The target was an antibiotic biosynthesis monooxygenase from Actinomycetes.

Target sequence: MSVIRARAVNQGRSADWAEAKATAGQMVDLARDFDGVHYYEMYVDEAEHRLVNLAEYADEAAWRAWIQANRPLGSQLMTTVDVIAMEVYGELSPELRASIMSYTAATTYPRLAG

Starting minibinder sequence: SEENKPYVEYMRELLEELRRRLAEAESPEDREEIEDLAPRVANAAANIPFMMAAAGPDDPDEDFIRLLEAAEELLARVEEYLRQ

Predicted complex (target, then binder):
Amino acid sequence: MSVIRARAVNQGRSADWAEAKATAGQMVDLARDFDGVHYYEMYVDEAEHRLVNLAEYADEAAWRAWIQANRPLGSQLMTTVDVIAMEVYGELSPELRASIMSYTAATTYPRLAG
Amino acid sequence: SEENKPYVEYMRELLEELRRRLAEAESPEDREEIEDLAPRVANAAANIPFMMAAAGPDDPDEDFIRLLEAAEELLARVEEYLRQ
């Protein structure tokens, strides 16, 4: 099955920046031992109050399981940031890809060759 | 879903405040307050599809769907107001 990689860029607001970083840190802690998450990293730009998440999941099922488990922290994070980019790489089921493309400005990149 | 409740409440409050500002708008200062809040509402609505992306087709979050519909409607009214 195809690995899934994701890159998300989140713009924090100055008033919420400390909370955004703390929540993102909790998400990294949760992901550290989560089955099917190959890596889950947060990078910061302190001057711009920006968070960049880079992650790799074993497959689509692992990605779905991660998002479900992370939903409380993810919901909290979304109250403190605006998503300015979301890029998903890999082979997604047609149903999930269509769902993503219908509700978001997110971009998907299927694999060109194996 | 209970897991999404913090964001549902956050978004609902933003929509209520923008709706109130639009309903009470009379002055240039009121117009500026709408111009300041509307992008935050638009960005908050844009986050919802990211939060729904992994839910799967059998478990749509009804609160998120209603919030998206409400946001689209309200932002259209704001655009018309600002065009005047």

Nothing here rests on measurement; all structures and outcomes were predicted.

Round 1 made the changes Y7→V/A54→H in the binder. The predicted verdict was inconsequential, and the starting design stayed. V7 kept a backbone hydrogen bond to target S75 but gave up tyrosine's packing on target M78 and T79. H54 only grazed target I67, where alanine had rested. The binder also shifted, so gains and losses elsewhere may have cancelled.

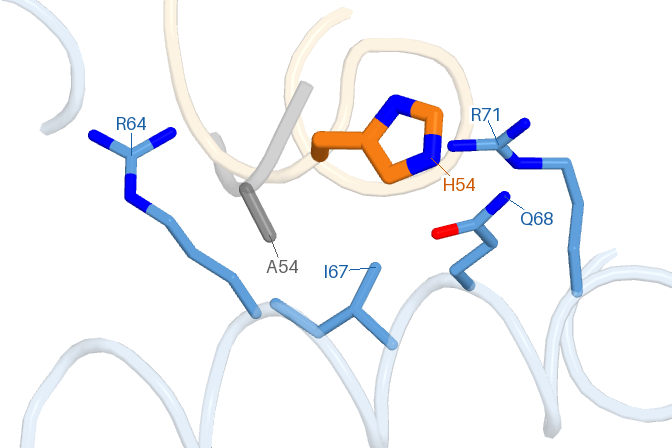
A54→H near target R64, I67, Q68 and R71, with the old side chain gray, the new one orange and target residues blue. The close-ups each come from a single predicted structure, whose polar contacts are dashed; a bond that most other predictions lack is treated as absent in the text.

Round 2 tried N4→L/Y10→L. Predicted binding was far worse than that of the starting design. In the binder's opening loop, N4 had touched target R71, while Y10 in helix 1 had hydrogen-bonded to target R13 and leaned on T79. Leucine's side chain cannot form that bond, but no reliable pose emerged to show which change mattered.

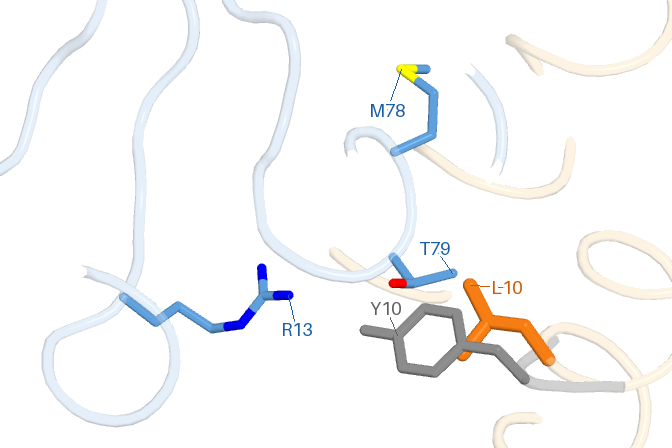
Y10→L near target R13, M78 and T79.

Round 3 introduced E3→R/A54→G, which lowered predicted affinity. R3 gained a hydrogen bond to target Q68 but left P72, and G54 lost alanine's packing on target I67. Glycine may also have loosened binder helix 2.

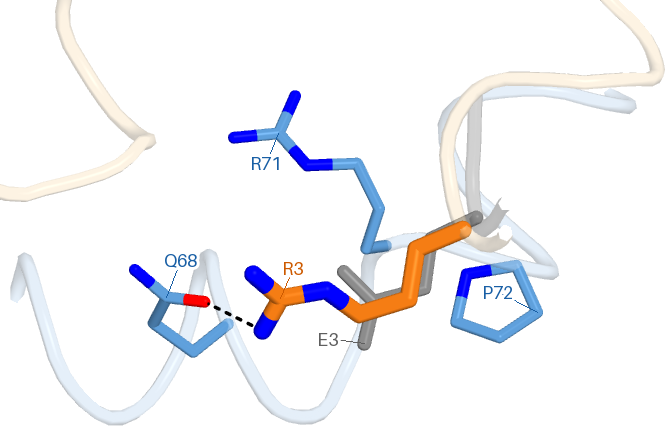
E3→R near target Q68, R71 and P72.

Round 4 assessed F50→L/A55→P, and the computed verdict was detrimental. L50 kept target V83 and M86 but traded T104 and A106 for Y103. P55 reached target R64, although proline tends to disrupt helices. Binder N47 also lost its hydrogen bonds to the target backbone at V81 and V83.

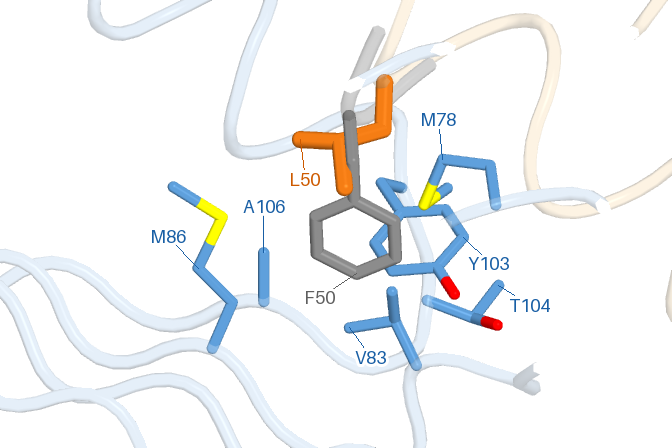
F50→L near target V83, M86, Y103, T104 and A106.

In round 5, after Y10→F/F50→L, modelled binding was worse than that of the starting design. Lacking the hydroxyl, F10 stayed on target T79 but lost the hydrogen bond to R13. L50 again fell short of target T104 and A106, and binder N47 again let go of the target backbone.

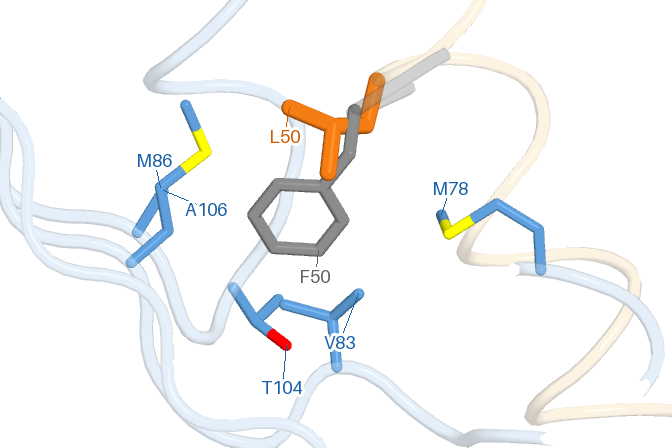
F50→L near target V83, M86, T104 and A106.

Round 6 brought E3→P/A53→Y, which raised predicted affinity greatly, and both changes were carried forward. A53 had touched only target I100. Y53 hydrogen-bonded to target E60, lay against R64, E95, L96 and S99, and made a backbone hydrogen bond to R64. A ring with a polar tip plausibly suited this mix of charged groups and hydrocarbon surface. P3 kept only target R71, but the whole binder shifted, so the credit could not be divided.

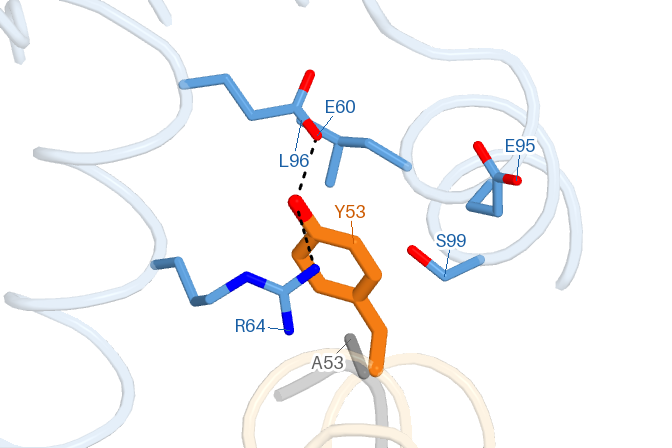
A53→Y near target E60, R64, E95, L96 and S99, with the old binder laid onto the new pose.

Round 7 assessed Y10→T/Y53→D. Against the new best design so far, the predicted verdict was severely detrimental, and the binder could not be placed with confidence. Both tyrosines had supplied packing and hydrogen bonds, Y10 by then to the backbone of target T79. Aspartate may also have been repelled by target E60 and E95.

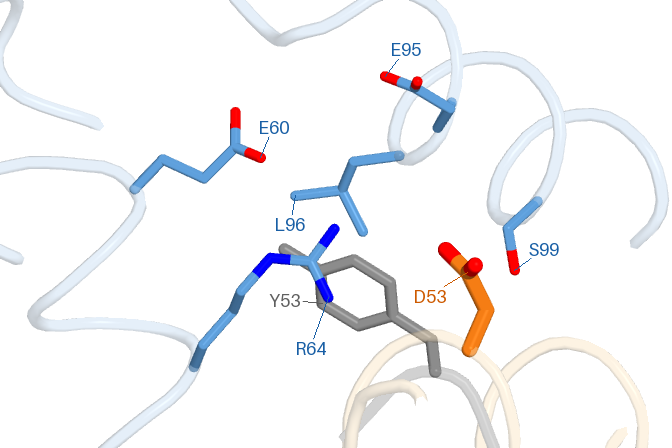
Y53→D near target E60, R64, E95, L96 and S99.

In round 8, after A46→L/G56→K, predicted binding was worse than that of the best design so far. L46 preserved alanine's backbone hydrogen bond to target S102 and its packing on Y103, while K56, in a loop, found no lasting partner. Binder N43 lost its hydrogen bond to the backbone of target V83, perhaps because the added bulk nudged helix 2.

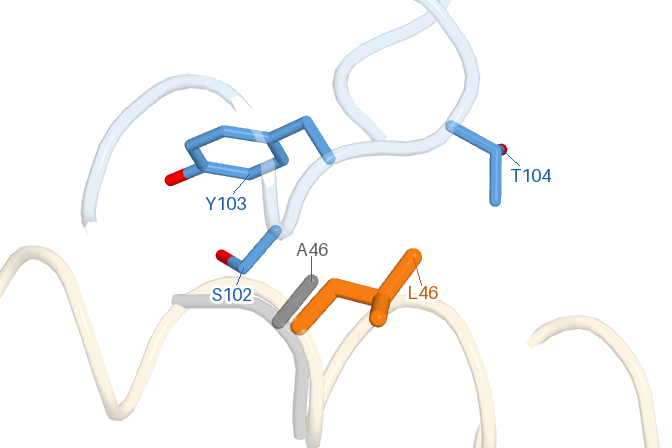
A46→L near target S102, Y103 and T104.

Round 9 tried N4→E/Y53→V, which lowered expected affinity sharply. E4, like the asparagine before it, merely brushed target R71. V53 retained the backbone bond to target R64 but packed only against L96 and could not bond to E60, making it the likelier cause.

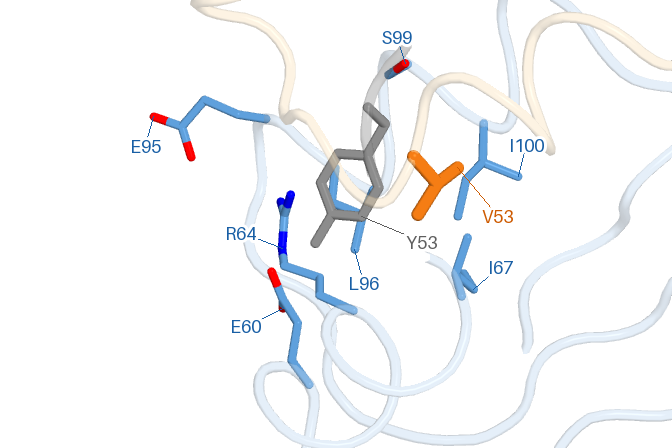
Y53→V near target E60, R64, E95, L96 and S99.

Round 10 assessed A54→L/P60→D, and the modelled verdict was detrimental. L54 spread beyond target I67 onto W63, R64 and L96, but its backbone bond to Q68 disappeared, as did binder Y53's packing on target R64. Leucine may have crowded its neighbor. Binder position 60 made no stable target contact either way, though losing proline could have relaxed its loop.

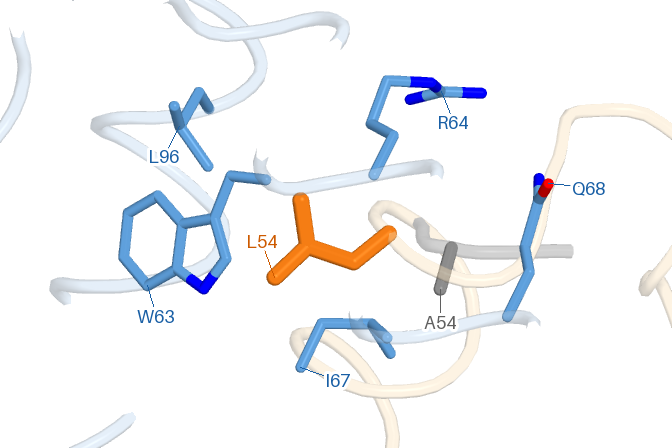
A54→L near target W63, R64, I67, Q68 and L96.

In round 11, after A46→I alone, predicted binding was far worse than that of the best design so far. I46 still touched target Y103 but lost the backbone bond to S102, and binder Y7, Y10 and N43 lost contacts too. The larger side chain seemed to disturb how both helices sat.

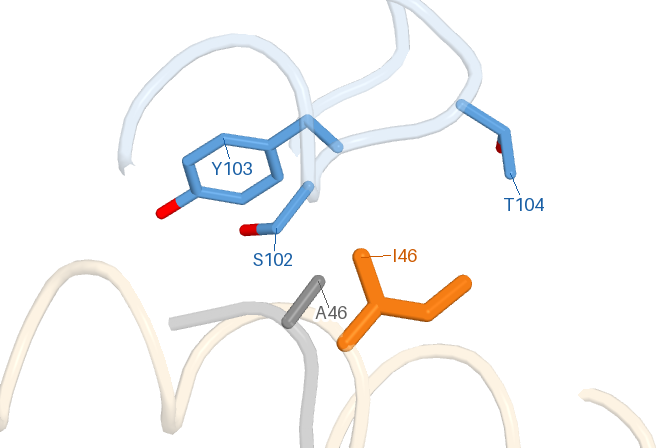
A46→I near target S102, Y103 and T104.

Round 12 introduced N47→I/Y53→L, which lowered computed affinity greatly. I47 gave up a hydrogen bond to target Y103 and packing on M78. L53 kept much of tyrosine's packing but no longer engaged target E60. Hydrophobic contact apparently could not replace what these polar side chains had provided.

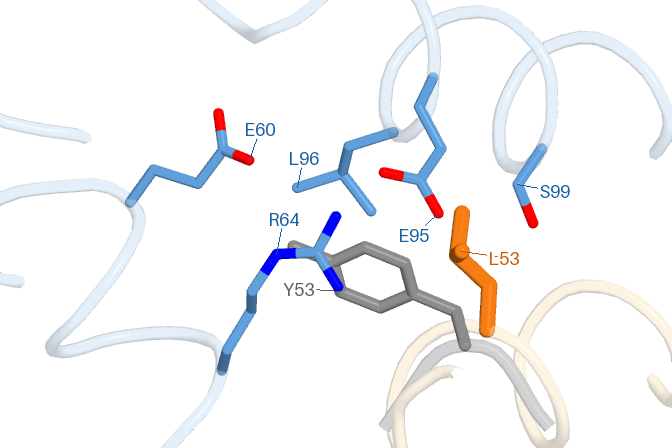
Y53→L near target E60, R64, E95, L96 and S99.

Round 13 assessed R40→Q in helix 2, and the predicted verdict was detrimental. R40 had lain against target R13 despite their shared positive charge. Glutamine kept the packing and removed the repulsion, so the contacts did not explain the result.

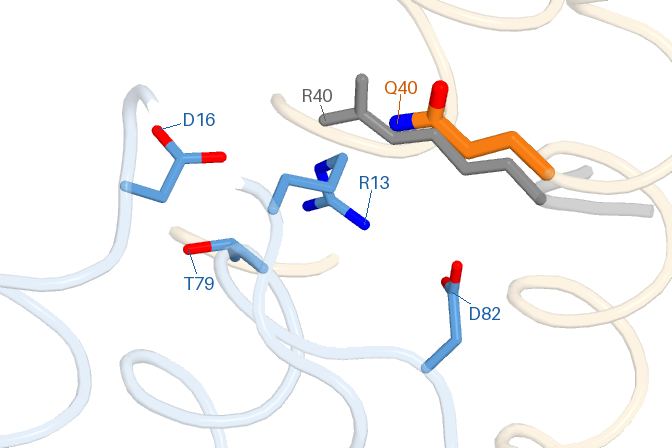
R40→Q near target R13, D16, T79 and D82.

In round 14, after M51→L/Y53→L, modelled binding fell far below that of the best design so far. L51 held target M78 and added S75, whereas L53 hardly reached the surface tyrosine had covered. That pointed to position 53 as the probable source of the loss.

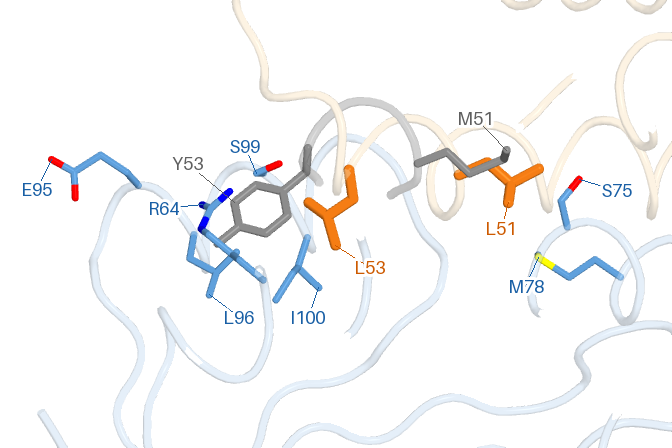
M51→L/Y53→L near target R64, S75, M78, L96 and S99.

Round 15 tried A46→R, which lowered predicted affinity steeply. R46 kept the backbone bond to target S102 and exchanged packing on Y103 for a hydrogen bond to T104. Meanwhile binder Y10 and N43 lost their bonds to the target backbone, again suggesting that bulk at position 46 unsettled the wider interface.

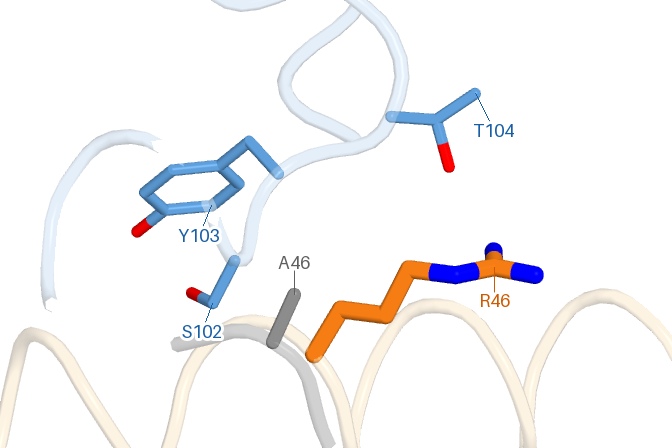
A46→R near target S102, Y103 and T104.

Round 16 assessed F50→I/M51→L. The computed verdict was beneficial, and both changes were kept. F50 had by then rested on target W63 and I67; I50 kept only I67, and L51 took over methionine's contact with target M78. Binder P49 gained packing and a backbone bond at target S99, which binder Y53 released. The branched pair may have seated helix 2 better, but neither change was tested alone.

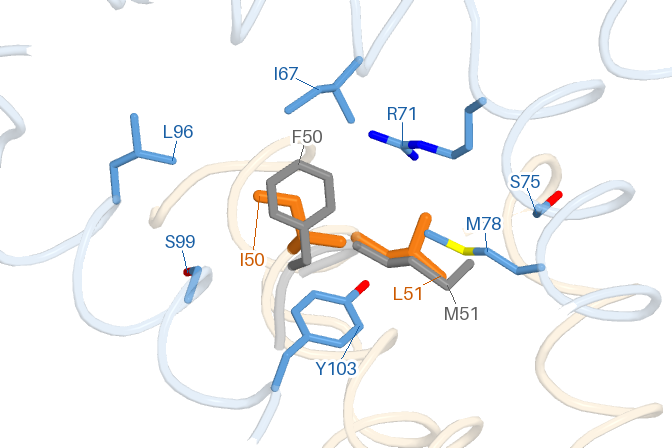
F50→I/M51→L near target I67, S75, M78 and S99.

In round 17, after R40→E/L51→F, predicted binding was far worse than that of the updated best design so far. E40 formed a salt bridge with target R13, while F51 left target M78 for S75. Losing that hydrophobic contact may have outweighed the new charge pair, although round 13 suggested that removing R40 carried its own cost.

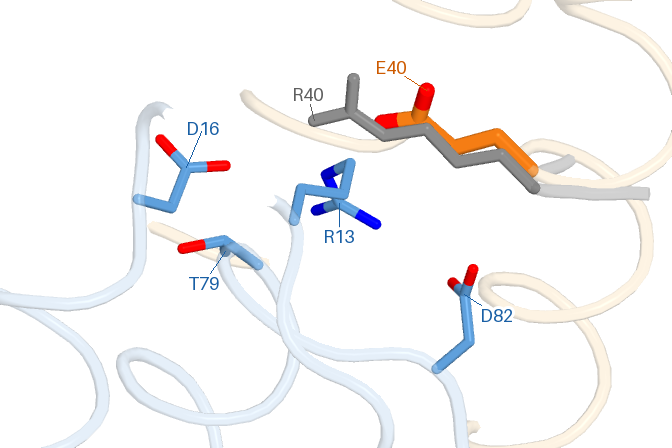
R40→E near target R13, D16, T79 and D82.

Round 18 introduced Y7→L, which raised predicted affinity and was kept. L7 gave up target T79, stayed against S75 and M78, and gained a backbone bond to S75. Binder P3 reached target P72, and binder N4 and P6 engaged target S75. The smaller side chain probably let the start of helix 1 settle closer.

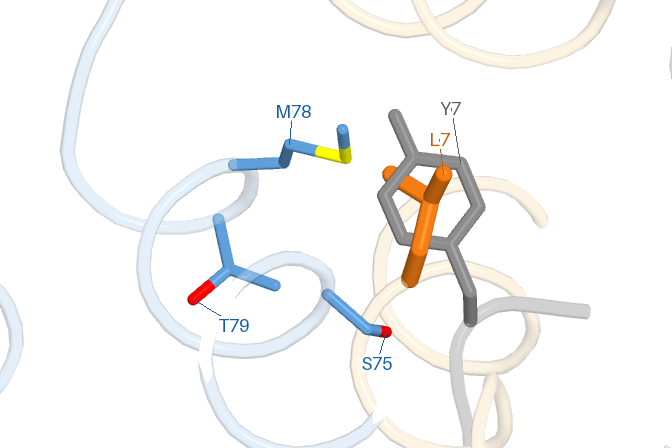
Y7→L near target S75, M78 and T79.

The best design overall carried E3→P/Y7→L/F50→I/M51→L/A53→Y. It was predicted to bind far better than the start, with a confidently modelled interface.

Final sequence: SEPNKPLVEYMRELLEELRRRLAEAESPEDREEIEDLAPRVANAAANIPILMYAAGPDDPDEDFIRLLEAAEELLARVEEYLRQ

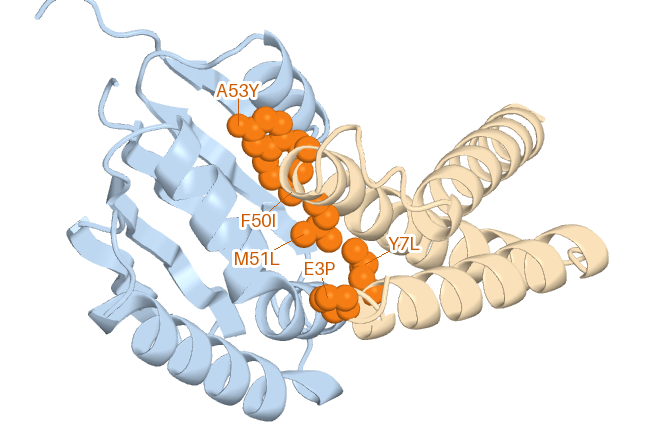
The final complex, with the target pale blue, the binder pale orange and side chains that differ from the start as orange spheres.

Against this target, the predictions favored tyrosine at binder position 53, bonding to target E60 and lying across R64, E95 and L96; every variant that replaced it fared far worse, though each carried a second change. They favored medium-sized aliphatic side chains on the hydrophobic patch, with binder L7 and L51 on target M78 and binder I50 on target I67. Alanine was preferred at binder position 46, against target S102 and Y103, and less certainly at 54, against target I67. The favored design also retained the binder's polar Y10 and N47, bonding to target R13 and Y103 respectively, and its R40 beside target R13.

The predictions argued most directly against enlarging binder position 46 or neutralizing R40 with glutamine. Paired changes also cautioned against replacing binder Y10, putting a ring at 51, or placing glycine or proline near the end of helix 2.